The surface this nanobody covers on its target, a YCII-related domain-containing protein from Pseudomonadota, runs from a glutamate-rich helix across a second helical stretch to loop and strand residues that include arginine and histidine.

Target: MPFSAPYVLIASMDVALEHERLFNEIYDEHAAHLASVPGVRKVTRMKGQPFRIRIGGELVPMPEPDPIYTAIYEIDDPKVLESEAWAEACEAGRWASEIRQHTRNRKHHIYKISPSEREFSILHTITY

Starting nanobody: EVQLVESGGGLVQAGGSLRLSCVASGITIEPDILAWYRQPPGNERDWVATITRVVTVYADSVKGRFTVSRDNAKNTLYLQMNSLEPEDTATYYCWDYWNDIWGQGTLVTVSS

Predicted starting complex, target first:
Amino acid sequence: MPFSAPYVLIASMDVALEHERLFNEIYDEHAAHLASVPGVRKVTRMKGQPFRIRIGGELVPMPEPDPIYTAIYEIDDPKVLESEAWAEACEAGRWASEIRQHTRNRKHHIYKISPSEREFSILHTITY
Amino acid sequence: EVQLVESGGGLVQAGGSLRLSCVASGITIEPDILAWYRQPPGNERDWVATITRVVTVYADSVKGRFTVSRDNAKNTLYLQMNSLEPEDTATYYCWDYWNDIWGQGTLVTVSS
């Protein structure tokens, strides 16, 4: 499933172990608030996993990501992140009051999606 | 090095007012997310208010009585506390979201 938006915000963080269950419950609420912001198309939450990968005949163990939790926000434009609606949604619900202080190691990055397949989709959709 | 230093705590009678300050060094507060928390004696730390570049939000228990403001030239965050009640007795902390840094706290005691 390719991204449907021209940009993605990747927001990653860790949480204090003793608050992990509450974190996931409240983050589901938080993500729902942010998904309602104009210009946010979809929010997908994920937890990093360790894995092994074969490179050059060698099976290489790879650690879980740092930070371990990631949310991907598909958005219309980076200016969505500067909007009042975004700022209000960030503070809605129980995020600020109950869980935000237990989060740490926060890393946020924005990416522009390569437009190649989407730019050509109308012309090539018939051939698929 | 990022540091946050609270001041302005003390003893005040119920119904009184007090202004807390949080002086930041090593960061610029304007683009940051900053918050006030309080820890009543023997209890967990409770959220009081958050200020961002765009919005300020308050816990229901302090709405209408507390106001957060900042002076960017002094790199200082303020908490104006009016109509204080004994239940407002706590150590008050400021917190910097991006750097995950807490101040040392300043004690507010509200007597009846």

Every structure and verdict here is computed, and none comes from an experiment. Numbering is sequential along each chain, not by an antibody scheme. Changes always refer to the binder, and each variant is built on and compared with the incumbent, the best design so far.

Q: What do p.Ile33Leu, p.Val54Trp, p.Val55Ile and p.Val57Lys do together? Ile33 grazes target Arg100, while the CDR2 valines cover target Glu84, Ala87 and Glu91.

A: The calculation favors this variant, which becomes the incumbent. Leu33 rests against target Arg100, Trp54 keeps target Glu84 and Ala87, Ile55 reaches target Glu88 and Glu91, and Lys57 hydrogen-bonds to the latter's backbone. Larger side chains and a positive charge plausibly suit this acidic helix, though no single change can claim the credit.

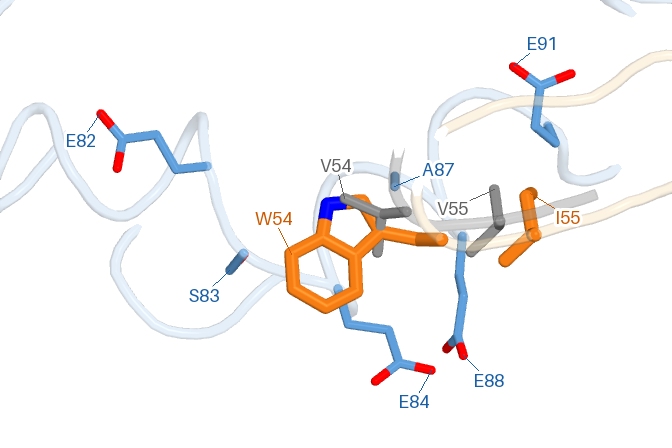
Changes p.Val55Ile and p.Val54Trp (old side chains gray, new orange) appear beside target Glu84, Ala87, Glu88 and Glu91 (blue). Dashes in these pictures mark polar contacts in a single prediction; the text follows the consensus of the predictions, so the two can differ.

Q: How about p.Ile55Phe, p.Lys57Leu, p.Tyr97Gln and p.Asp100Glu? Ile55 and Lys57 meet the acidic helix, Tyr97 lies against target Arg100 and Arg106, and Asp100 forms a salt bridge with that Arg106.

A: They are predicted to diminish binding. No reliable pose emerges, so the contacts cannot say why.

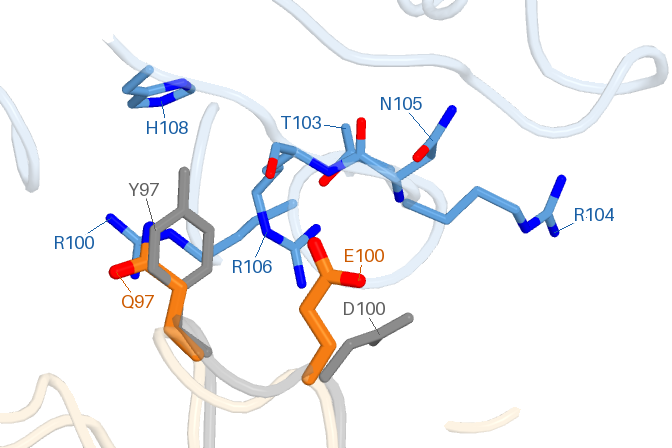
Overlaid on the earlier pose, p.Tyr97Gln and p.Asp100Glu appear with target Arg100 and Arg106.

Q: What follows from p.Leu33Phe and p.Tyr97Trp, which enlarge residues touching target Arg100?

A: The calculation strongly disfavors the pair and cannot place the binder with confidence. Crowding near that arginine is one possibility.

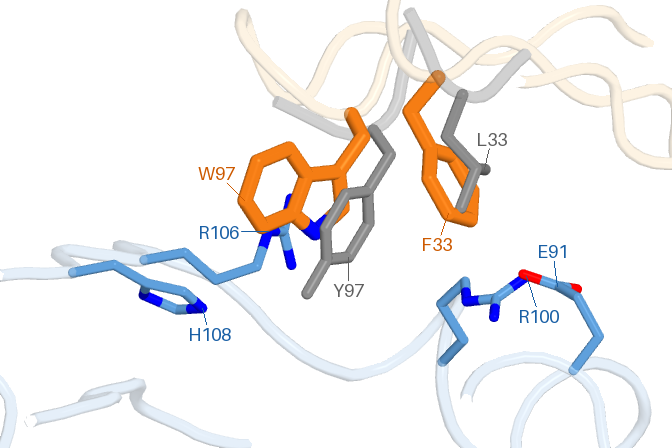
Changes p.Tyr97Trp and p.Leu33Phe are drawn with target Glu91, Arg100 and Arg106.

Q: Binder Lys57 touches target Glu91, and binder Trp98 leans on target His108. What of p.Lys57Arg with p.Trp98Ile?

A: Predicted binding diminishes sharply, and the pose is uncertain. Preserving the positive charge is not enough for this pair.

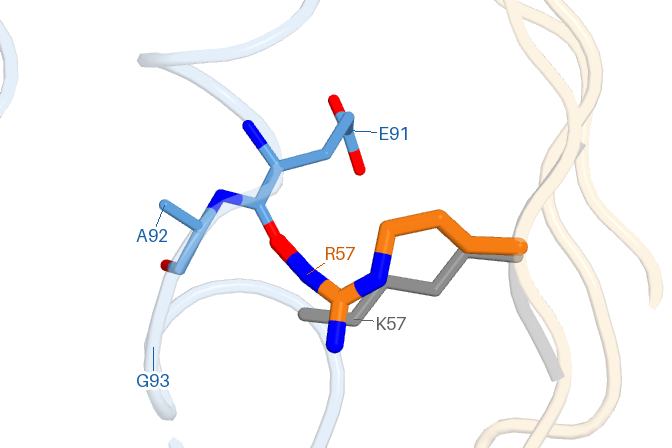
Change p.Lys57Arg is shown beside target Glu91, Ala92 and Gly93.

Q: The binder's Trp95 and Tyr97 both contact target Arg100 and Arg106, and Trp95 also meets target Gln101. How do p.Trp95Gln and p.Tyr97Gln fare?

A: They are heavily disfavored by the calculation, with no dependable pose. Neutral glutamines may surrender packing without offering the arginines a complementary charge.

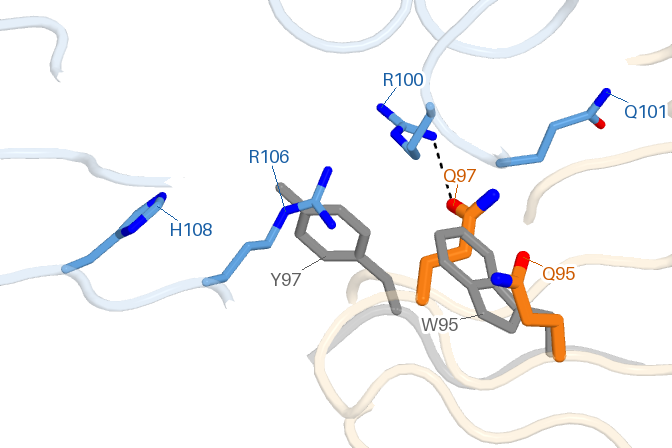
Target Arg100, Gln101 and Arg106 accompany p.Tyr97Gln and p.Trp95Gln.

Q: Suppose p.Thr50Arg joins p.Tyr97Trp? Thr50 only brushes target Glu91, Ala96 and Arg100, while Tyr97 contacts both target arginines.

A: This is predicted to diminish binding greatly. The placement is unresolved, but extra bulk and positive charge near target Arg100 could be unwelcome.

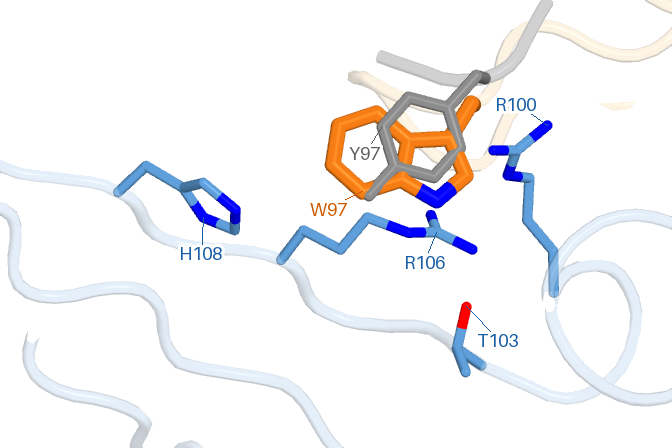
Change p.Tyr97Trp appears with target Arg100, Arg106 and His108.

Q: And p.Ile55Met with p.Trp98Leu? Ile55 sits against target Glu88 and Glu91, Trp98 against target His108.

A: The calculation disfavors the variant, leaving no trustworthy contacts to interpret.

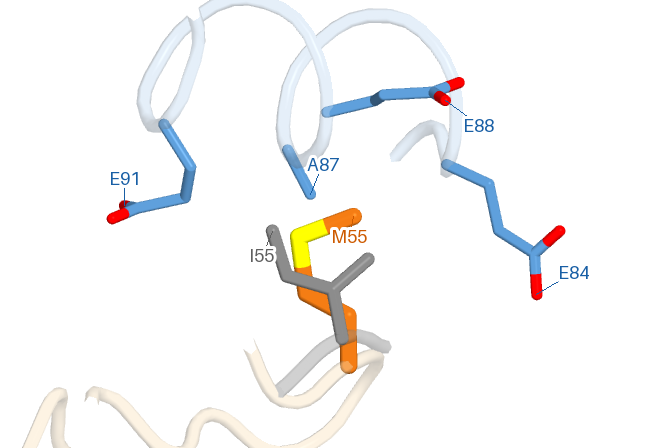
Change p.Ile55Met is drawn beside target Ala87, Glu88 and Glu91.

Q: What does p.Lys57Phe do alone, given that the lysine hydrogen-bonds to the backbone of target Glu91?

A: Modelled binding diminishes steeply, and the binder finds no clear position. A nonpolar ring probably makes a poor partner for this acidic patch.

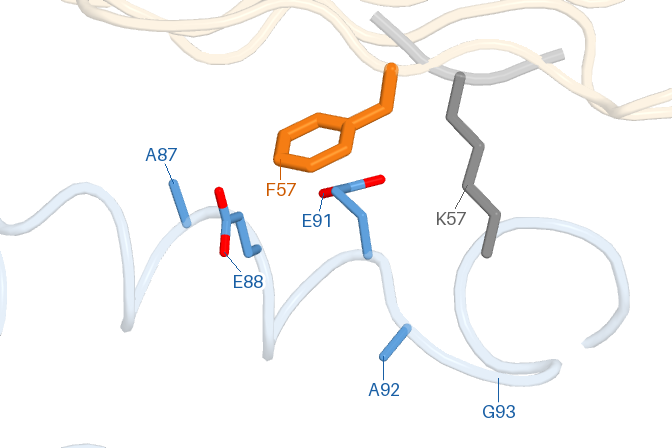
Target Glu88, Glu91 and Ala92 are shown around p.Lys57Phe.

Q: What happens with p.Leu33Asn, p.Thr50Gln, p.Tyr97Gln and p.Trp98Gln? Leu33, Tyr97 and, lightly, Thr50 touch target Arg100, and Trp98 touches target His108.

A: The set is strongly disfavored by the calculation. Lost hydrophobic packing may contribute, although no firm pose is available to show it.

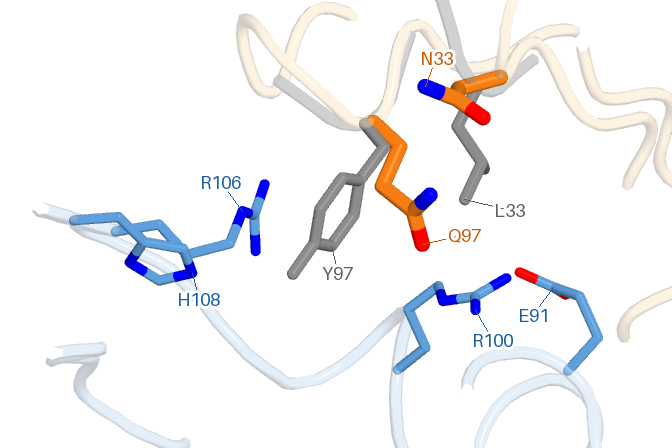
On the earlier pose, p.Tyr97Gln and p.Leu33Asn appear with target Glu91, Arg100 and Arg106.

Q: How do p.Leu34Met and p.Trp95Leu fare? Leu34 has no lasting target contact, whereas Trp95 spans target Arg100, Gln101 and Arg106.

A: They are predicted to boost binding and are carried forward. Leu95 touches only target Arg100, but binder Thr50 gains a hydrogen bond to target Glu91, and binder Trp54 gains one to the backbone of target Glu82, plus contact with target Ser83. Perhaps the pair lets the nanobody settle differently against the helix.

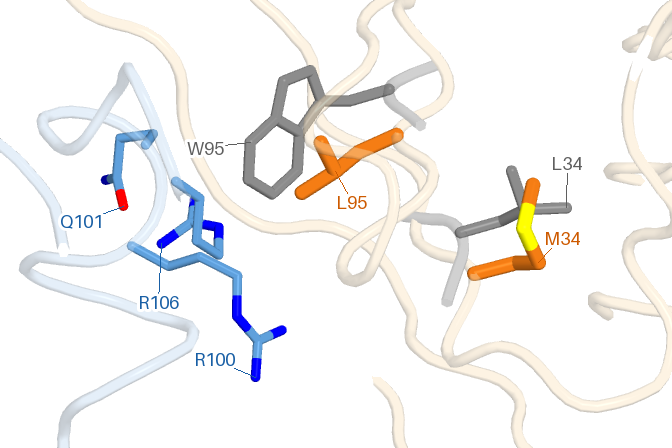
Changes p.Trp95Leu and p.Leu34Met are shown with target Arg100, Gln101 and Arg106.

Q: Neither Glu30 nor Arg53 of the binder steadily touches the target. What comes of p.Glu30Gly and p.Arg53Glu?

A: The calculation strongly disfavors them, and the pose becomes doubtful. Direct contacts do not explain this; altered loop shape or longer-range charge effects might.

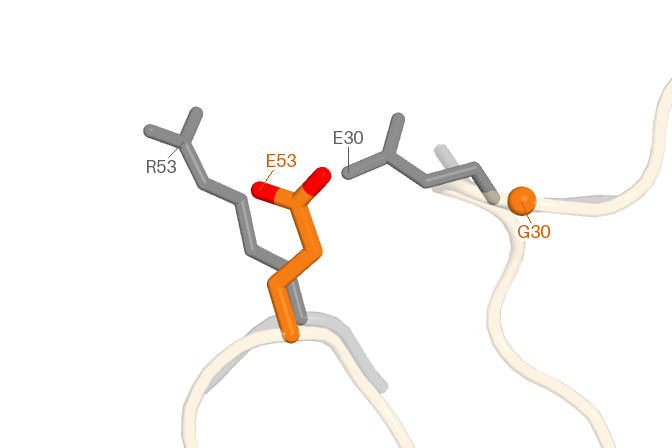
Changes p.Arg53Glu and p.Glu30Gly are shown, with no target residue near enough to draw.

Q: What about p.Trp98Leu by itself, replacing the ring against target His108?

A: Predicted binding is essentially unchanged, so the incumbent stays. Leucine keeps the histidine contact, suggesting that a ring is unnecessary here.

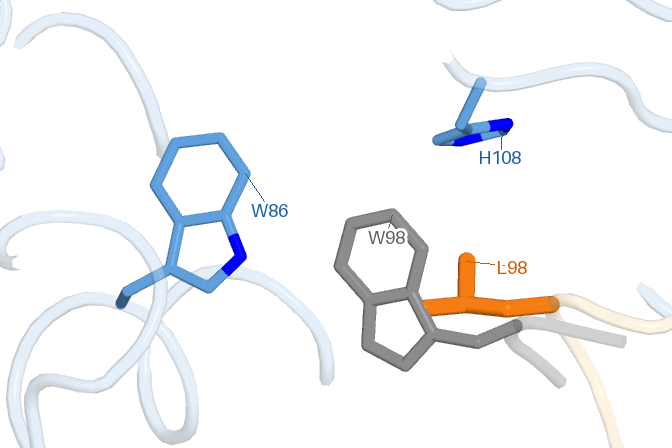
Change p.Trp98Leu appears beside target Trp86 and His108.

Q: Binder Trp54 hydrogen-bonds to the backbone of target Glu82 and covers target Ser83, Glu84 and Ala87. What does p.Trp54Tyr do?

A: It is predicted to diminish binding. Tyrosine retains the hydrogen bond, but its packing shifts toward Glu82 and leaves Ala87. Tryptophan's broader ring likely spans this patch better.

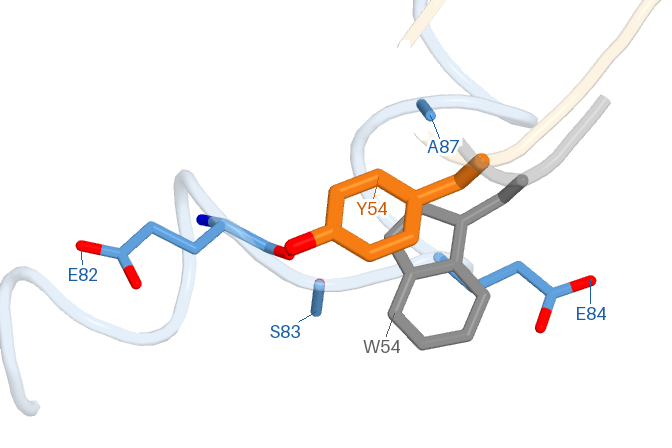
Target Glu82, Ser83, Glu84 and Ala87 accompany p.Trp54Tyr.

Q: What is the effect of p.Tyr97Phe, which removes the hydroxyl from a ring lying against target Arg100 and Arg106?

A: The change is strongly disfavored by the calculation, and no convincing pose remains. The arginines may prefer a partner bearing a polar oxygen.

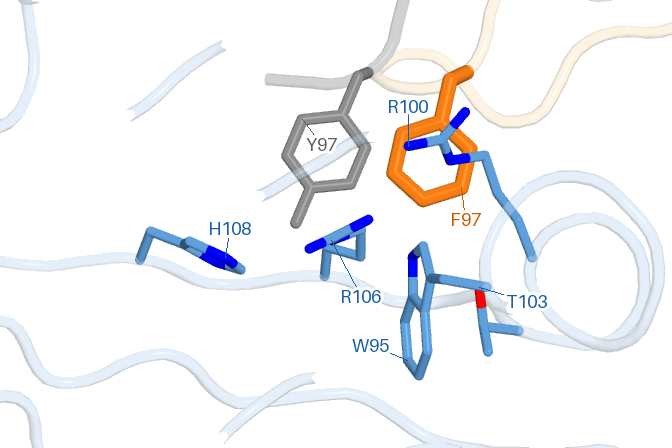
Change p.Tyr97Phe is drawn with target Arg100, Arg106 and His108.

Q: And p.Thr52Ile, where the threonine rests on target Ala87?

A: Computed binding diminishes. Ile52 still touches that alanine, but binder Trp54 loses its hold on target Glu82 and Ser83, and binder Ile55 trades target Glu88 for Glu84. The extra bulk seems to displace its neighbors.

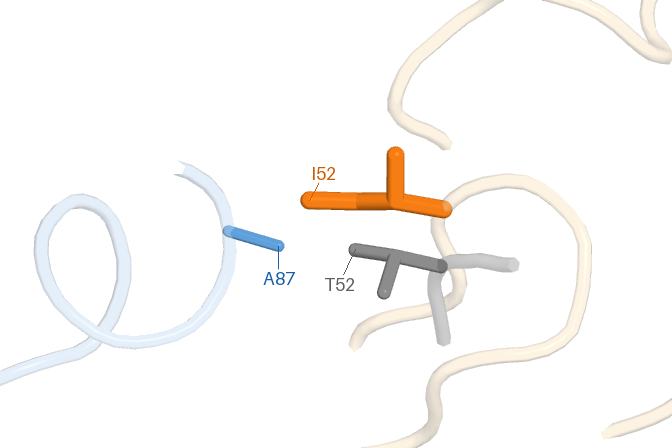
Change p.Thr52Ile is shown beside target Ala87.

Q: What happens when p.Tyr97Asp accompanies p.Trp98Leu? Tyr97 contacts target Arg100 and Arg106, and Trp98 contacts target His108.

A: The calculation favors the pair, giving a new incumbent. Asp97 forms salt bridges with both arginines, while Leu98 keeps the histidine. Since p.Trp98Leu alone makes little difference, the aspartate probably drives the gain, supplying a charge that glutamine, tryptophan and phenylalanine lack.

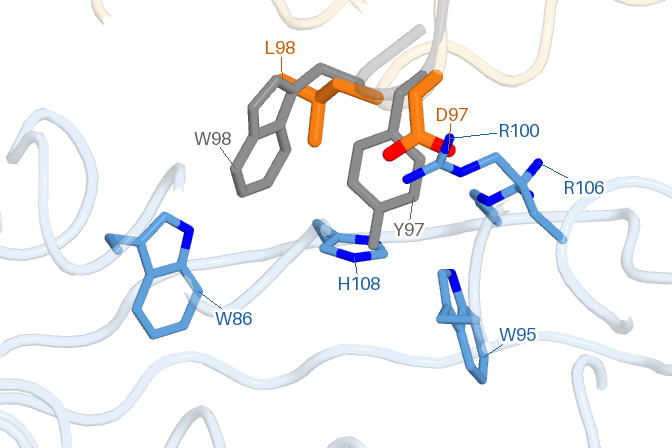
Changes p.Tyr97Asp and p.Trp98Leu appear with target Arg100, Arg106 and His108.

Q: How about p.Thr50Ser, p.Ile55Tyr, p.Lys57Phe and p.Leu95Phe? Thr50, Ile55 and Lys57 converge on target Glu91, and Leu95 meets target Arg100.

A: They are predicted to diminish binding severely, with no settled placement. The added rings may crowd the interface, and p.Lys57Phe is already disfavored alone on an earlier incumbent.

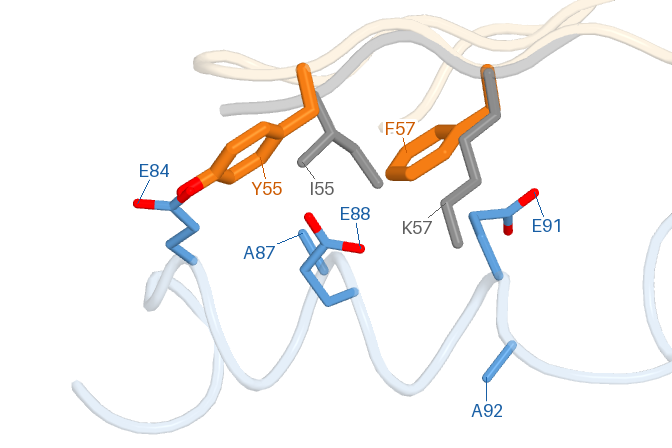
Laid onto the earlier pose, p.Ile55Tyr and p.Lys57Phe appear with target Ala87, Glu88 and Glu91.

Q: What do p.Leu95Pro and p.Asp100Thr do? Leu95 touches target Arg100, while Asp100 engages target Arg104, the backbone of target Asn105 and, through a salt bridge, target Arg106.

A: The calculation heavily disfavors them and leaves the pose undetermined. Threonine cannot form that salt bridge and proline may distort the backbone, so either could be responsible.

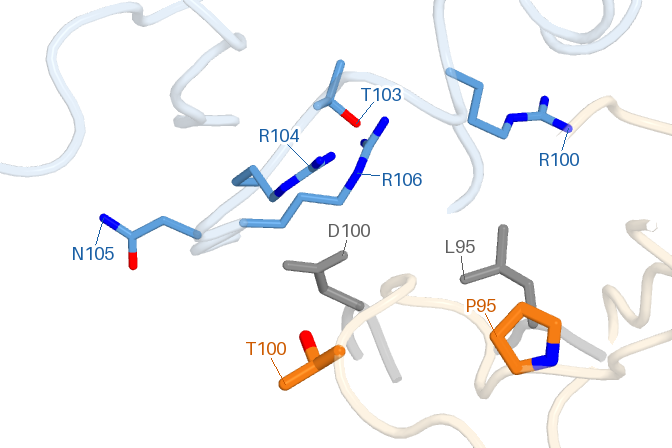
Target Arg100, Arg104, Asn105 and Arg106 accompany p.Asp100Thr and p.Leu95Pro.

Q: What of p.Pro31Asn, at a CDR1 position with no persistent target contact?

A: It is predicted to boost binding and is kept. Asn31 makes no steady contact either, and binder Leu33 loses its packing against target Glu91. The contacts do not account for the gain.

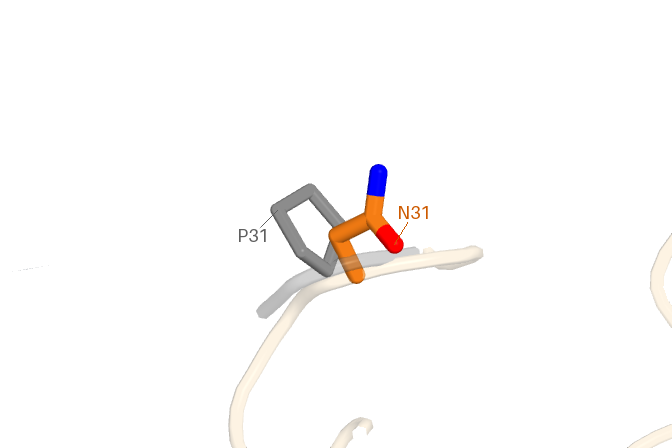
Change p.Pro31Asn is shown, with no target residue close enough to include.

That incumbent is the best design overall, strongly favored over the start and with a confidently predicted interface. It carries p.Pro31Asn, p.Ile33Leu, p.Leu34Met, p.Val54Trp, p.Val55Ile, p.Val57Lys, p.Trp95Leu, p.Tyr97Asp and p.Trp98Leu.

Final nanobody: EVQLVESGGGLVQAGGSLRLSCVASGITIENDLMAWYRQPPGNERDWVATITRWITKYADSVKGRFTVSRDNAKNTLYLQMNSLEPEDTATYYCLDDLNDIWGQGTLVTVSS

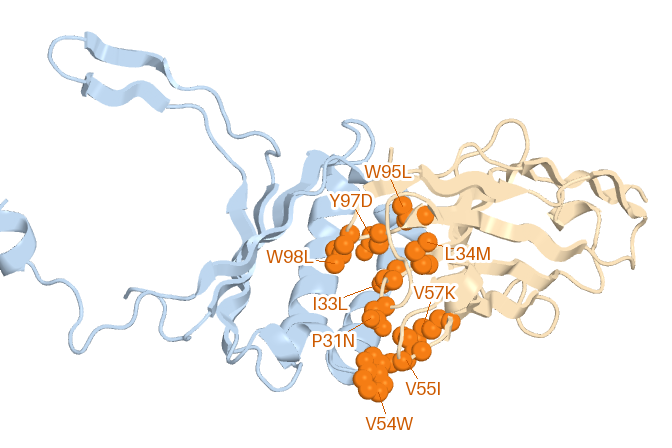
The whole complex shows the target in pale blue and the binder in pale orange, with side chains that differ from the start as orange spheres.

The predictions favor a binder that matches both charged regions of this target. Along the acidic helix, they favor binder Trp54 spanning target Glu82 to Ala87, aliphatic Ile55, Lys57 pairing with target Glu88, Thr50 hydrogen-bonding to target Glu91, and a small Thr52. Opposite target Arg100 and Arg106, they favor the binder's acidic Asp97 and Asp100, with leucine at 95 and either leucine or tryptophan at 98 against target His108. The binder's framework residues Tyr37, Trp47 and Trp102, never varied, cover the stretch from target Ala96 to Gln101.

The changes to avoid in the binder, by the same predictions, are phenylalanine at 57 or 97, tyrosine at 54 and isoleucine at 52. Combined changes also argue, less directly, against adding bulk around target Arg100 or removing the charge of binder Asp100.